User: The target is a 4Fe-4S ferredoxin from the TACK group of archaea. Where does this 87-residue minibinder meet it?

Target: MIASGKALLTQRIKVSRGEIHIIDERCKQCRLCIELCPKEVLQESEKVNEKGYHLPEVIEKPEEGKICVACGICEIACPEYAIWVKEKKKNHQNGEINGKSSSNR

Starting binder: PHYSLEELMRMFVELLKNFAKGKMSAKTFIYGIKDVLLKAKQSDISYYYKLLYLIKRVLPELKKFGKISEKKVKEVEKAIEEIEKNQ

Co-folded model of the target and the binder:
Amino acid sequence: MIASGKALLTQRIKVSRGEIHIIDERCKQCRLCIELCPKEVLQESEKVNEKGYHLPEVIEKPEEGKICVACGICEIACPEYAIWVKEKKKNHQNGEINGKSSSNR
Amino acid sequence: PHYSLEELMRMFVELLKNFAKGKMSAKTFIYGIKDVLLKAKQSDISYYYKLLYLIKRVLPELKKFGKISEKKVKEVEKAIEEIEKNQ
């Protein structure tokens, strides 16, 4: 709550608009998704898949504007189709289950 | 020679980094992009279309975050449009 003096509690932090999903076994550690992310929300992690490749991980820093905007660049760039982005549901939509199961792009 | 998709993507990313840093004119960047697209087409036509789509998705983000003049970005956008018209 950095802006506590202005009572901007719910608006002080931008909310991510995309869920980044990684298919661990497909990743070959090329790092293209990390290098191309315009919001810099991806980094190499210590987690490895069964083939010994380090997986990307999502690290968001809303105070620095580093949040996923569901642009899909990481998905397009991956030569192994190991990463994809799902647009987040709206918080006040009726049928939360519907938002989770029917999110399409 | 035939290139893998990863090799082609790497070539593209290096061009993009140099362009975004201001080390490269729009003309040089466009030439480099055309060269990568030609290599992609010679290797696998699906690579050509994937790279072309990727370039188009990245360009608007360069205007937002890059230290690149709008004029340079518009030159690249026009060149991409010309490439698409001549497919």

Model: The site centres on the target's helical residues Leu32, Leu36, Ile73, Ile76 and Ala77, bordered by acidic Glu35 and loops bearing Pro38 and Pro79. The binder faces it with helices 1 and 3. All structures and binding effects here are computed, with none measured.

User: The first step swaps a helix 3 residue of the binder. What does p.Lys50Leu do?

Model: Lys50 lies against target Ile76 and hydrogen-bonds to its backbone. The variant ranks far worse, with no reliable placement on the target. Leucine's side chain cannot make that bond, which may contribute.

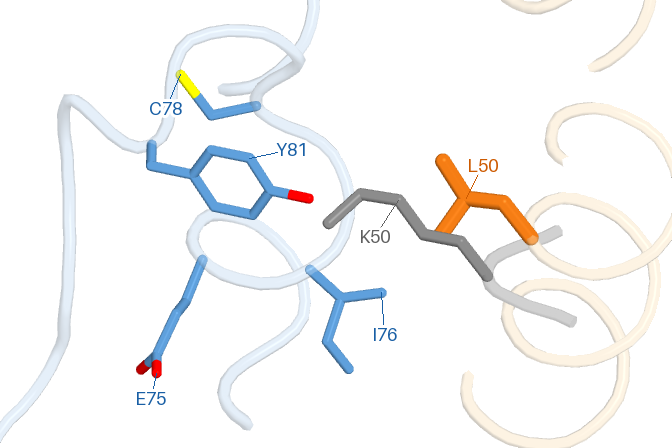
The swap p.Lys50Leu near target Ile76 and Tyr81, with the old side chain gray, the new one orange and target residues blue. Only one of the repeated predictions is pictured each time, with dashes for its possible hydrogen bonds; the text counts only contacts that most of the models share.

User: What about p.Leu5Pro + p.Arg10Tyr + p.Lys17Arg in helix 1?

Model: Leu5 touches target Pro79, Arg10 bonds to the backbone of target Cys30, and Arg10 and Lys17 form salt bridges with target Glu35. The predicted effect is strongly negative, and the binding position becomes uncertain. Proline may disturb the helix, while tyrosine removes a charge.

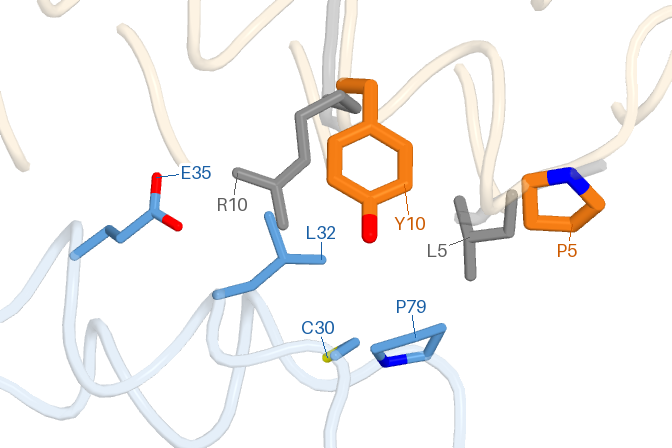
The swaps p.Leu5Pro + p.Arg10Tyr, overlaid on the earlier pose, near target Cys30, Glu35 and Pro79.

User: And p.Tyr53Ile?

Model: Tyr53, in helix 3, rests on target Ile76. The ranking is about unchanged, so the starting design stays. Isoleucine touches the same residue, suggesting the ring is dispensable.

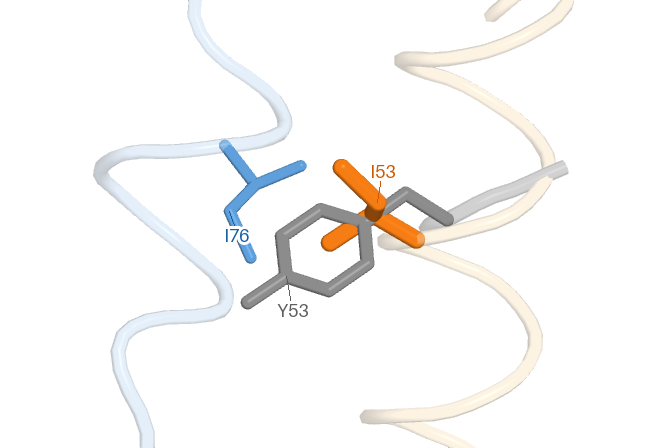
The swap p.Tyr53Ile beside target Ile76.

User: How does p.Arg57Met + p.Lys64Leu fare?

Model: In helix 3, Arg57 touches target Ile76 and bonds to the backbone of target Cys71, while Lys64 has no lasting contact. The pair ranks far better and becomes the running best. Met57 covers target Gly72, Ile73 and Ile76, and Leu64 reaches target Pro38. Nonpolar side chains probably suit these greasy surfaces, though neither swap can take sole credit.

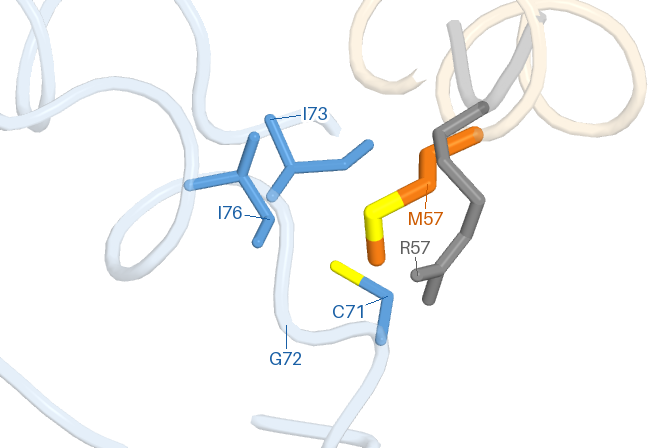
The swap p.Arg57Met beside target Cys71, Gly72, Ile73 and Ile76.

User: What happens with p.Met9Lys?

Model: Met9, in helix 1, sits against target Leu32 and Ala77. The predicted effect is positive, and the swap joins the running best. Lysine keeps those contacts and hydrogen-bonds to the backbone of target Ile76 and Ala77. Its carbon chain likely stands in for methionine while its amine satisfies carbonyls at the end of the target helix.

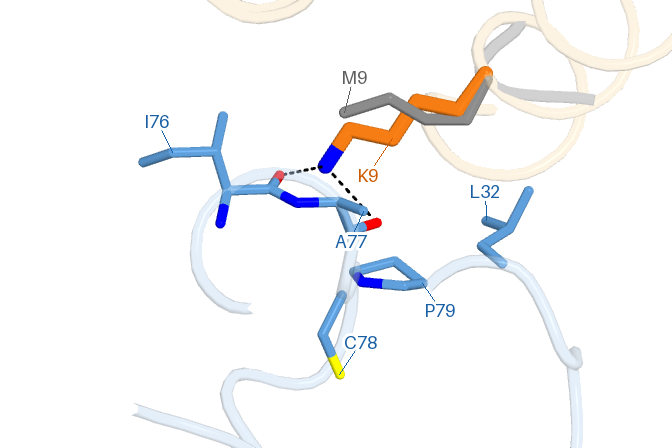
The swap p.Met9Lys among target Leu32, Ile76 and Ala77.

User: And p.Leu54Glu?

Model: Leu54, in helix 3, nestles against target Leu36, Ile76 and Ala77. This variant is expected to be a much weaker binder. It sits differently, with Glu54 touching only target Ile76. Burying a charge in this hydrophobic patch is probably costly.

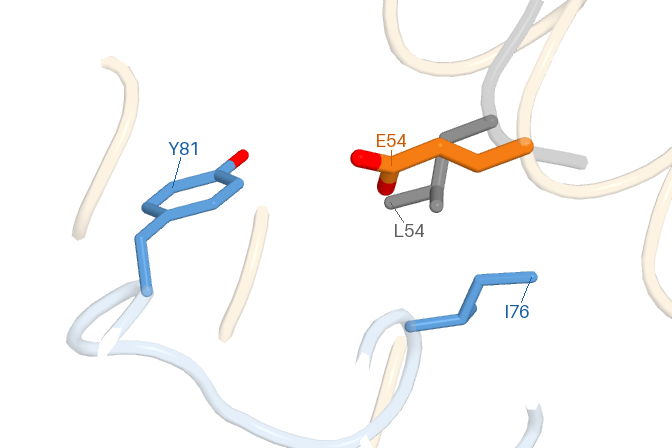
The swap p.Leu54Glu near target Ile76 and Tyr81, with the old binder overlaid on the new pose.

User: What does p.Phe12Met + p.Phe65Ile do?

Model: Phe12, in helix 1, grazes target Leu36, and Phe65, in helix 3, covers target Leu36 and Pro38. The pair ranks far worse. Met12 has no steady partner and Ile65 only skims target Pro38, so lost aromatic bulk at either position may be responsible.

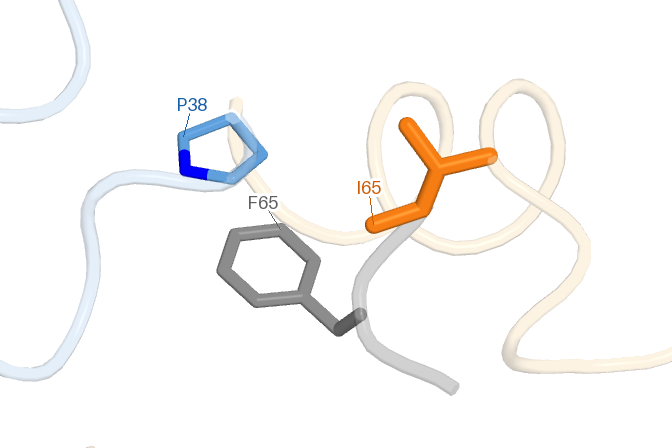
The swap p.Phe65Ile near target Pro38, with the old binder overlaid on the new pose.

User: And p.Arg10Gln + p.Phe65Ile?

Model: Arg10 engages target Cys30 and Glu35, and Phe65 lies on target Leu36 and Pro38. These swaps are expected to reduce affinity greatly. No dependable arrangement emerges. Glutamine cannot form a salt bridge, but this step and the previous one share Ile65, so the blame remains unassigned.

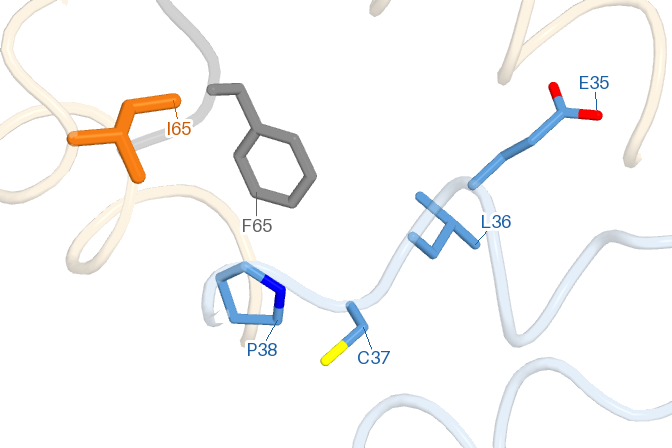
The swap p.Phe65Ile, overlaid on the earlier pose, near target Leu36 and Pro38.

User: What about p.Glu14Ile + p.Lys17Gln?

Model: Both helix 1 residues neighbour target Glu35, Glu14 as a like charge and Lys17 as a salt bridge partner. The predicted effect is strongly negative. Ile14 makes no lasting contact, and Gln17 merely brushes target Glu35. Losing the bridge plausibly outweighs any relief from repulsion.

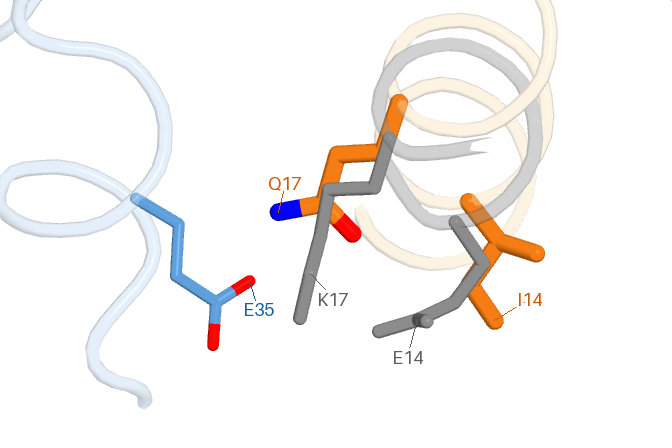
The swaps p.Glu14Ile + p.Lys17Gln beside target Glu35.

User: How does p.Lys9Gly + p.Leu64Trp + p.Phe65Leu compare?

Model: Lys9 contacts target Leu32, Ile76 and Ala77, while Leu64 and Phe65 share target Pro38. The variant ranks far worse and cannot be placed with confidence. Glycine removes the bonding side chain and may loosen the helix, though the other swaps could also hurt.

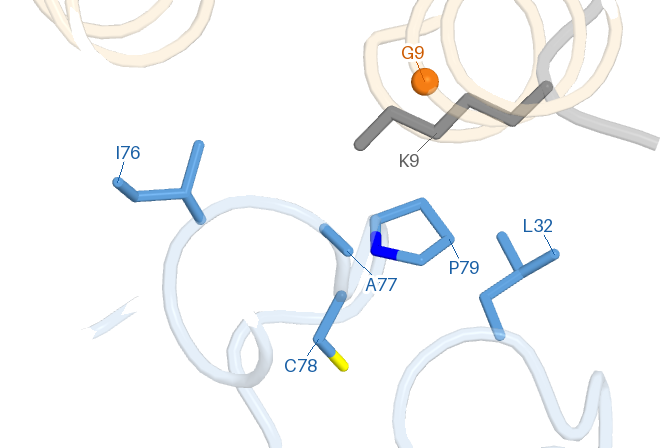
The swap p.Lys9Gly near target Leu32, Ile76 and Ala77.

User: And p.Lys9Tyr + p.Val13Thr + p.Lys50Leu?

Model: Lys9 makes its backbone bonds, nearby Val13 touches target Leu32, Glu35 and Leu36, and Lys50 now only grazes target Tyr81. A much weaker binder is expected. Its position is too uncertain to read contacts, but losing the Lys9 amine and adding a hydroxyl beside the target's leucines are plausible costs.

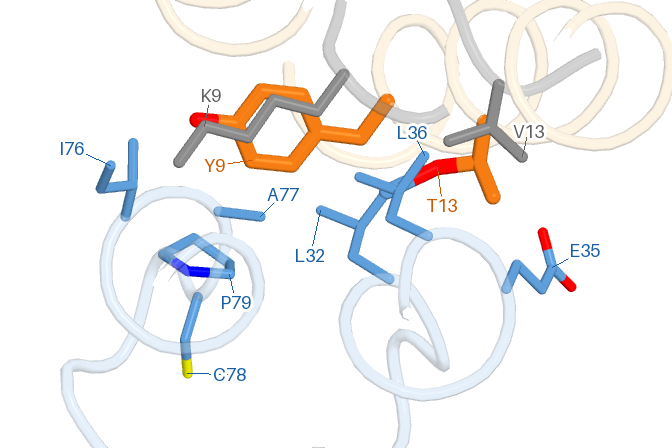
The swaps p.Lys9Tyr + p.Val13Thr near target Leu32, Leu36 and Ala77.

User: What does p.Leu16Ile do?

Model: Leu16, in helix 1, lightly touches target Leu36. The swap ranks worse, even though Ile16 meets that residue more fully. Lys9 shifts from target Leu32 toward target Cys78 and Pro79, so branching near the backbone may nudge the helix out of its fit.

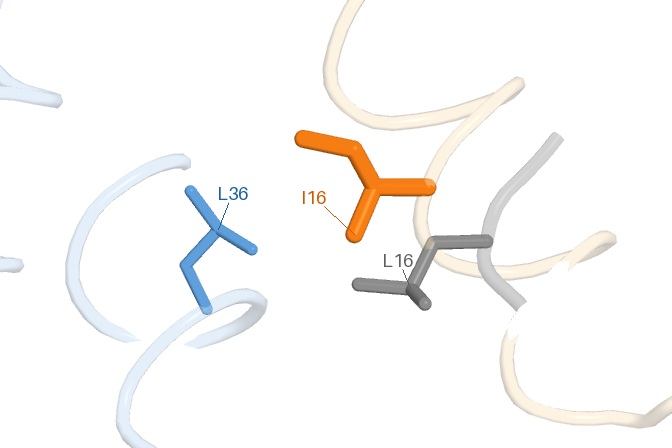
The swap p.Leu16Ile beside target Leu36.

User: What about p.Lys17Tyr + p.Lys50Arg?

Model: Lys17 pairs with target Glu35, and Lys50 skims target Tyr81. The predicted effect is strongly negative. Tyr17 touches target Glu35 and bonds to its backbone, while Arg50 bonds to target Tyr81. These hydrogen bonds apparently fail to make up for the salt bridge.

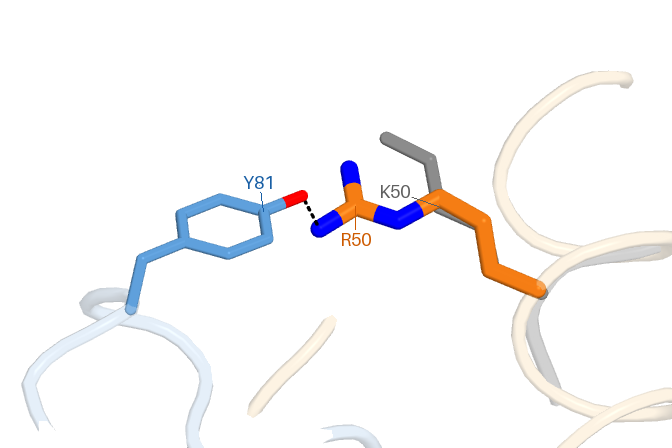
The swap p.Lys50Arg beside target Tyr81.

User: And p.Leu54Phe?

Model: Leu54 sits among target Leu36, Ile76 and Ala77. The swap is expected to reduce affinity. Phenylalanine keeps those partners, but Met57 loses target Gly72 and Val58 loses target Ile73. The larger ring may prop its neighbours away.

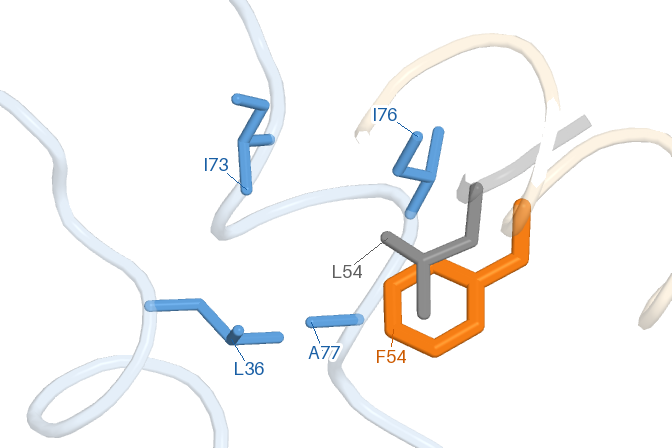
The swap p.Leu54Phe among target Leu36, Ile73, Ile76 and Ala77.

User: What does p.Lys17Tyr do alone?

Model: Lys17 supplies a positive charge opposite target Glu35. The variant ranks far worse, with no trustworthy placement. This isolated swap supports the inference that the salt bridge matters.

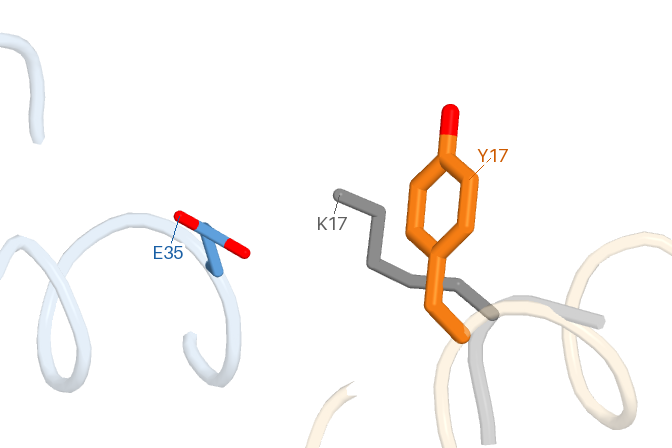
The swap p.Lys17Tyr, overlaid on the earlier pose, near target Glu35.

User: How about p.Tyr53Gly + p.Glu61Gln?

Model: In helix 3, Tyr53 touches target Ile76 and Glu61 touches target Pro38. This is expected to be a much weaker binder. Gln61 adds contact with target Ile73, but Gly53 hardly reaches target Ile76. Unlike isoleucine earlier, glycine probably sacrifices packing and helix stability, though its effect is not isolated.

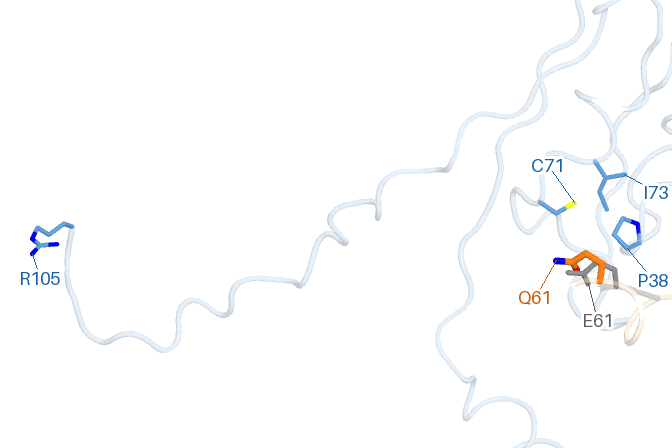
The swap p.Glu61Gln near target Pro38, Cys71 and Ile73.

User: And p.Lys9Arg?

Model: Lys9 lies along target Leu32 and bonds to the backbone of target Ile76 and Ala77. The predicted effect is strongly negative, leaving the arrangement unresolved. Charge alone seems insufficient, as arginine's broad tip may not fit where lysine's does.

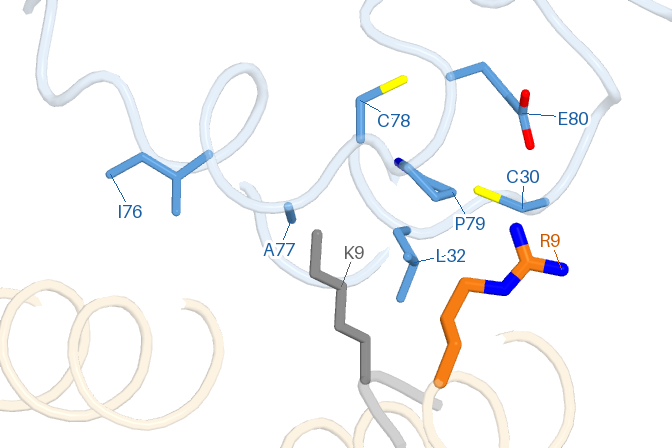
The swap p.Lys9Arg near target Leu32, Ile76 and Ala77.

User: What happens with p.Glu61Tyr + p.Leu62Tyr + p.Lys67Leu?

Model: Glu61 touches target Pro38, while neighbouring Leu62 and the loop residue Lys67 have no steady partners. The swaps are expected to enhance affinity and enter the running best. Tyr61 meets target Ile13, Cys71 and Ile73 and bonds to the backbone of target Lys14. Tyr62 bonds to the backbone of target Leu36 and joins Leu67 on target Pro38, which Leu64 leaves. Wider packing with added hydrogen bonds likely explains the joint gain.

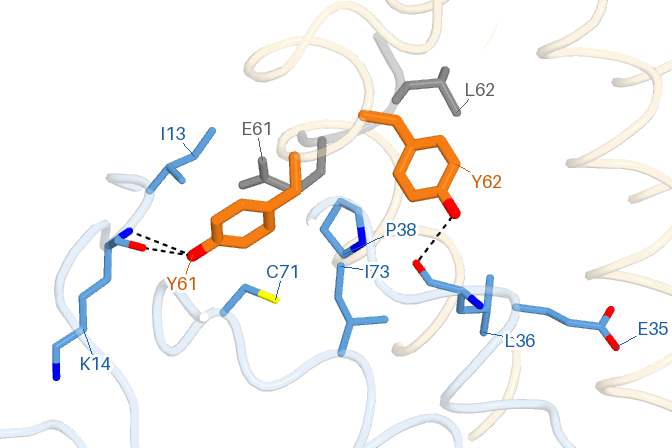
The swaps p.Glu61Tyr + p.Leu62Tyr near target Ile13, Lys14, Leu36 and Pro38, with the old binder overlaid on the new pose.

User: And p.Glu81Asp?

Model: Glu81, in helix 4, just brushes target Lys6 and Leu9. The predicted effect is roughly neutral, and the running best stays. The shorter Asp81 has no lasting contact, suggesting this position contributes little.

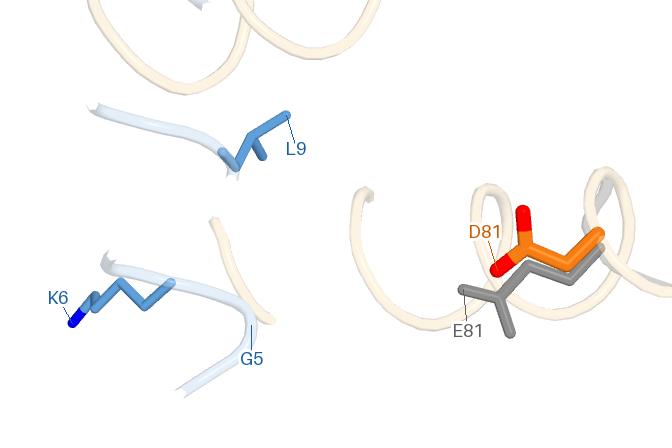
The swap p.Glu81Asp near target Lys6 and Leu9.

User: Which design is best overall?

Model: It carries p.Met9Lys + p.Arg57Met + p.Glu61Tyr + p.Leu62Tyr + p.Lys64Leu + p.Lys67Leu. It ranks far better than the start, with a confidently predicted interface.

Final binder: PHYSLEELKRMFVELLKNFAKGKMSAKTFIYGIKDVLLKAKQSDISYYYKLLYLIKMVLPYYKLFGLISEKKVKEVEKAIEEIEKNQ

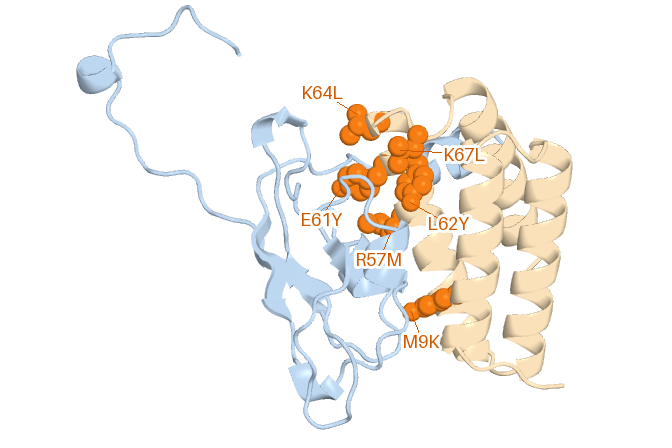
The final complex, with the target pale blue, the binder pale orange and side chains that differ from the start as orange spheres.

User: What does this target want from a binder?

Model: On binder helix 1, the predictions favor lysine at position 9 for the target's backbone carbonyls, Val13 against its leucines, and positive Arg10 and Lys17 facing target Glu35.

On helix 3, they favor nonpolar cover for target Ile73, Ile76 and Ala77, from Leu54, Met57, Val58 and a sizeable side chain at 53. Beyond these, they favor Tyr61 and Tyr62, which combine packing with backbone hydrogen bonds, and Phe65 and Leu67 around target Pro38, though that evidence comes from grouped swaps.

They disfavor glutamate or phenylalanine at binder position 54, arginine at 9, isoleucine at 16, tyrosine at 17 and leucine at 50. Every variant replacing Arg10 or Phe65 also ranks far worse, always alongside other swaps, so keeping both is the cautious choice.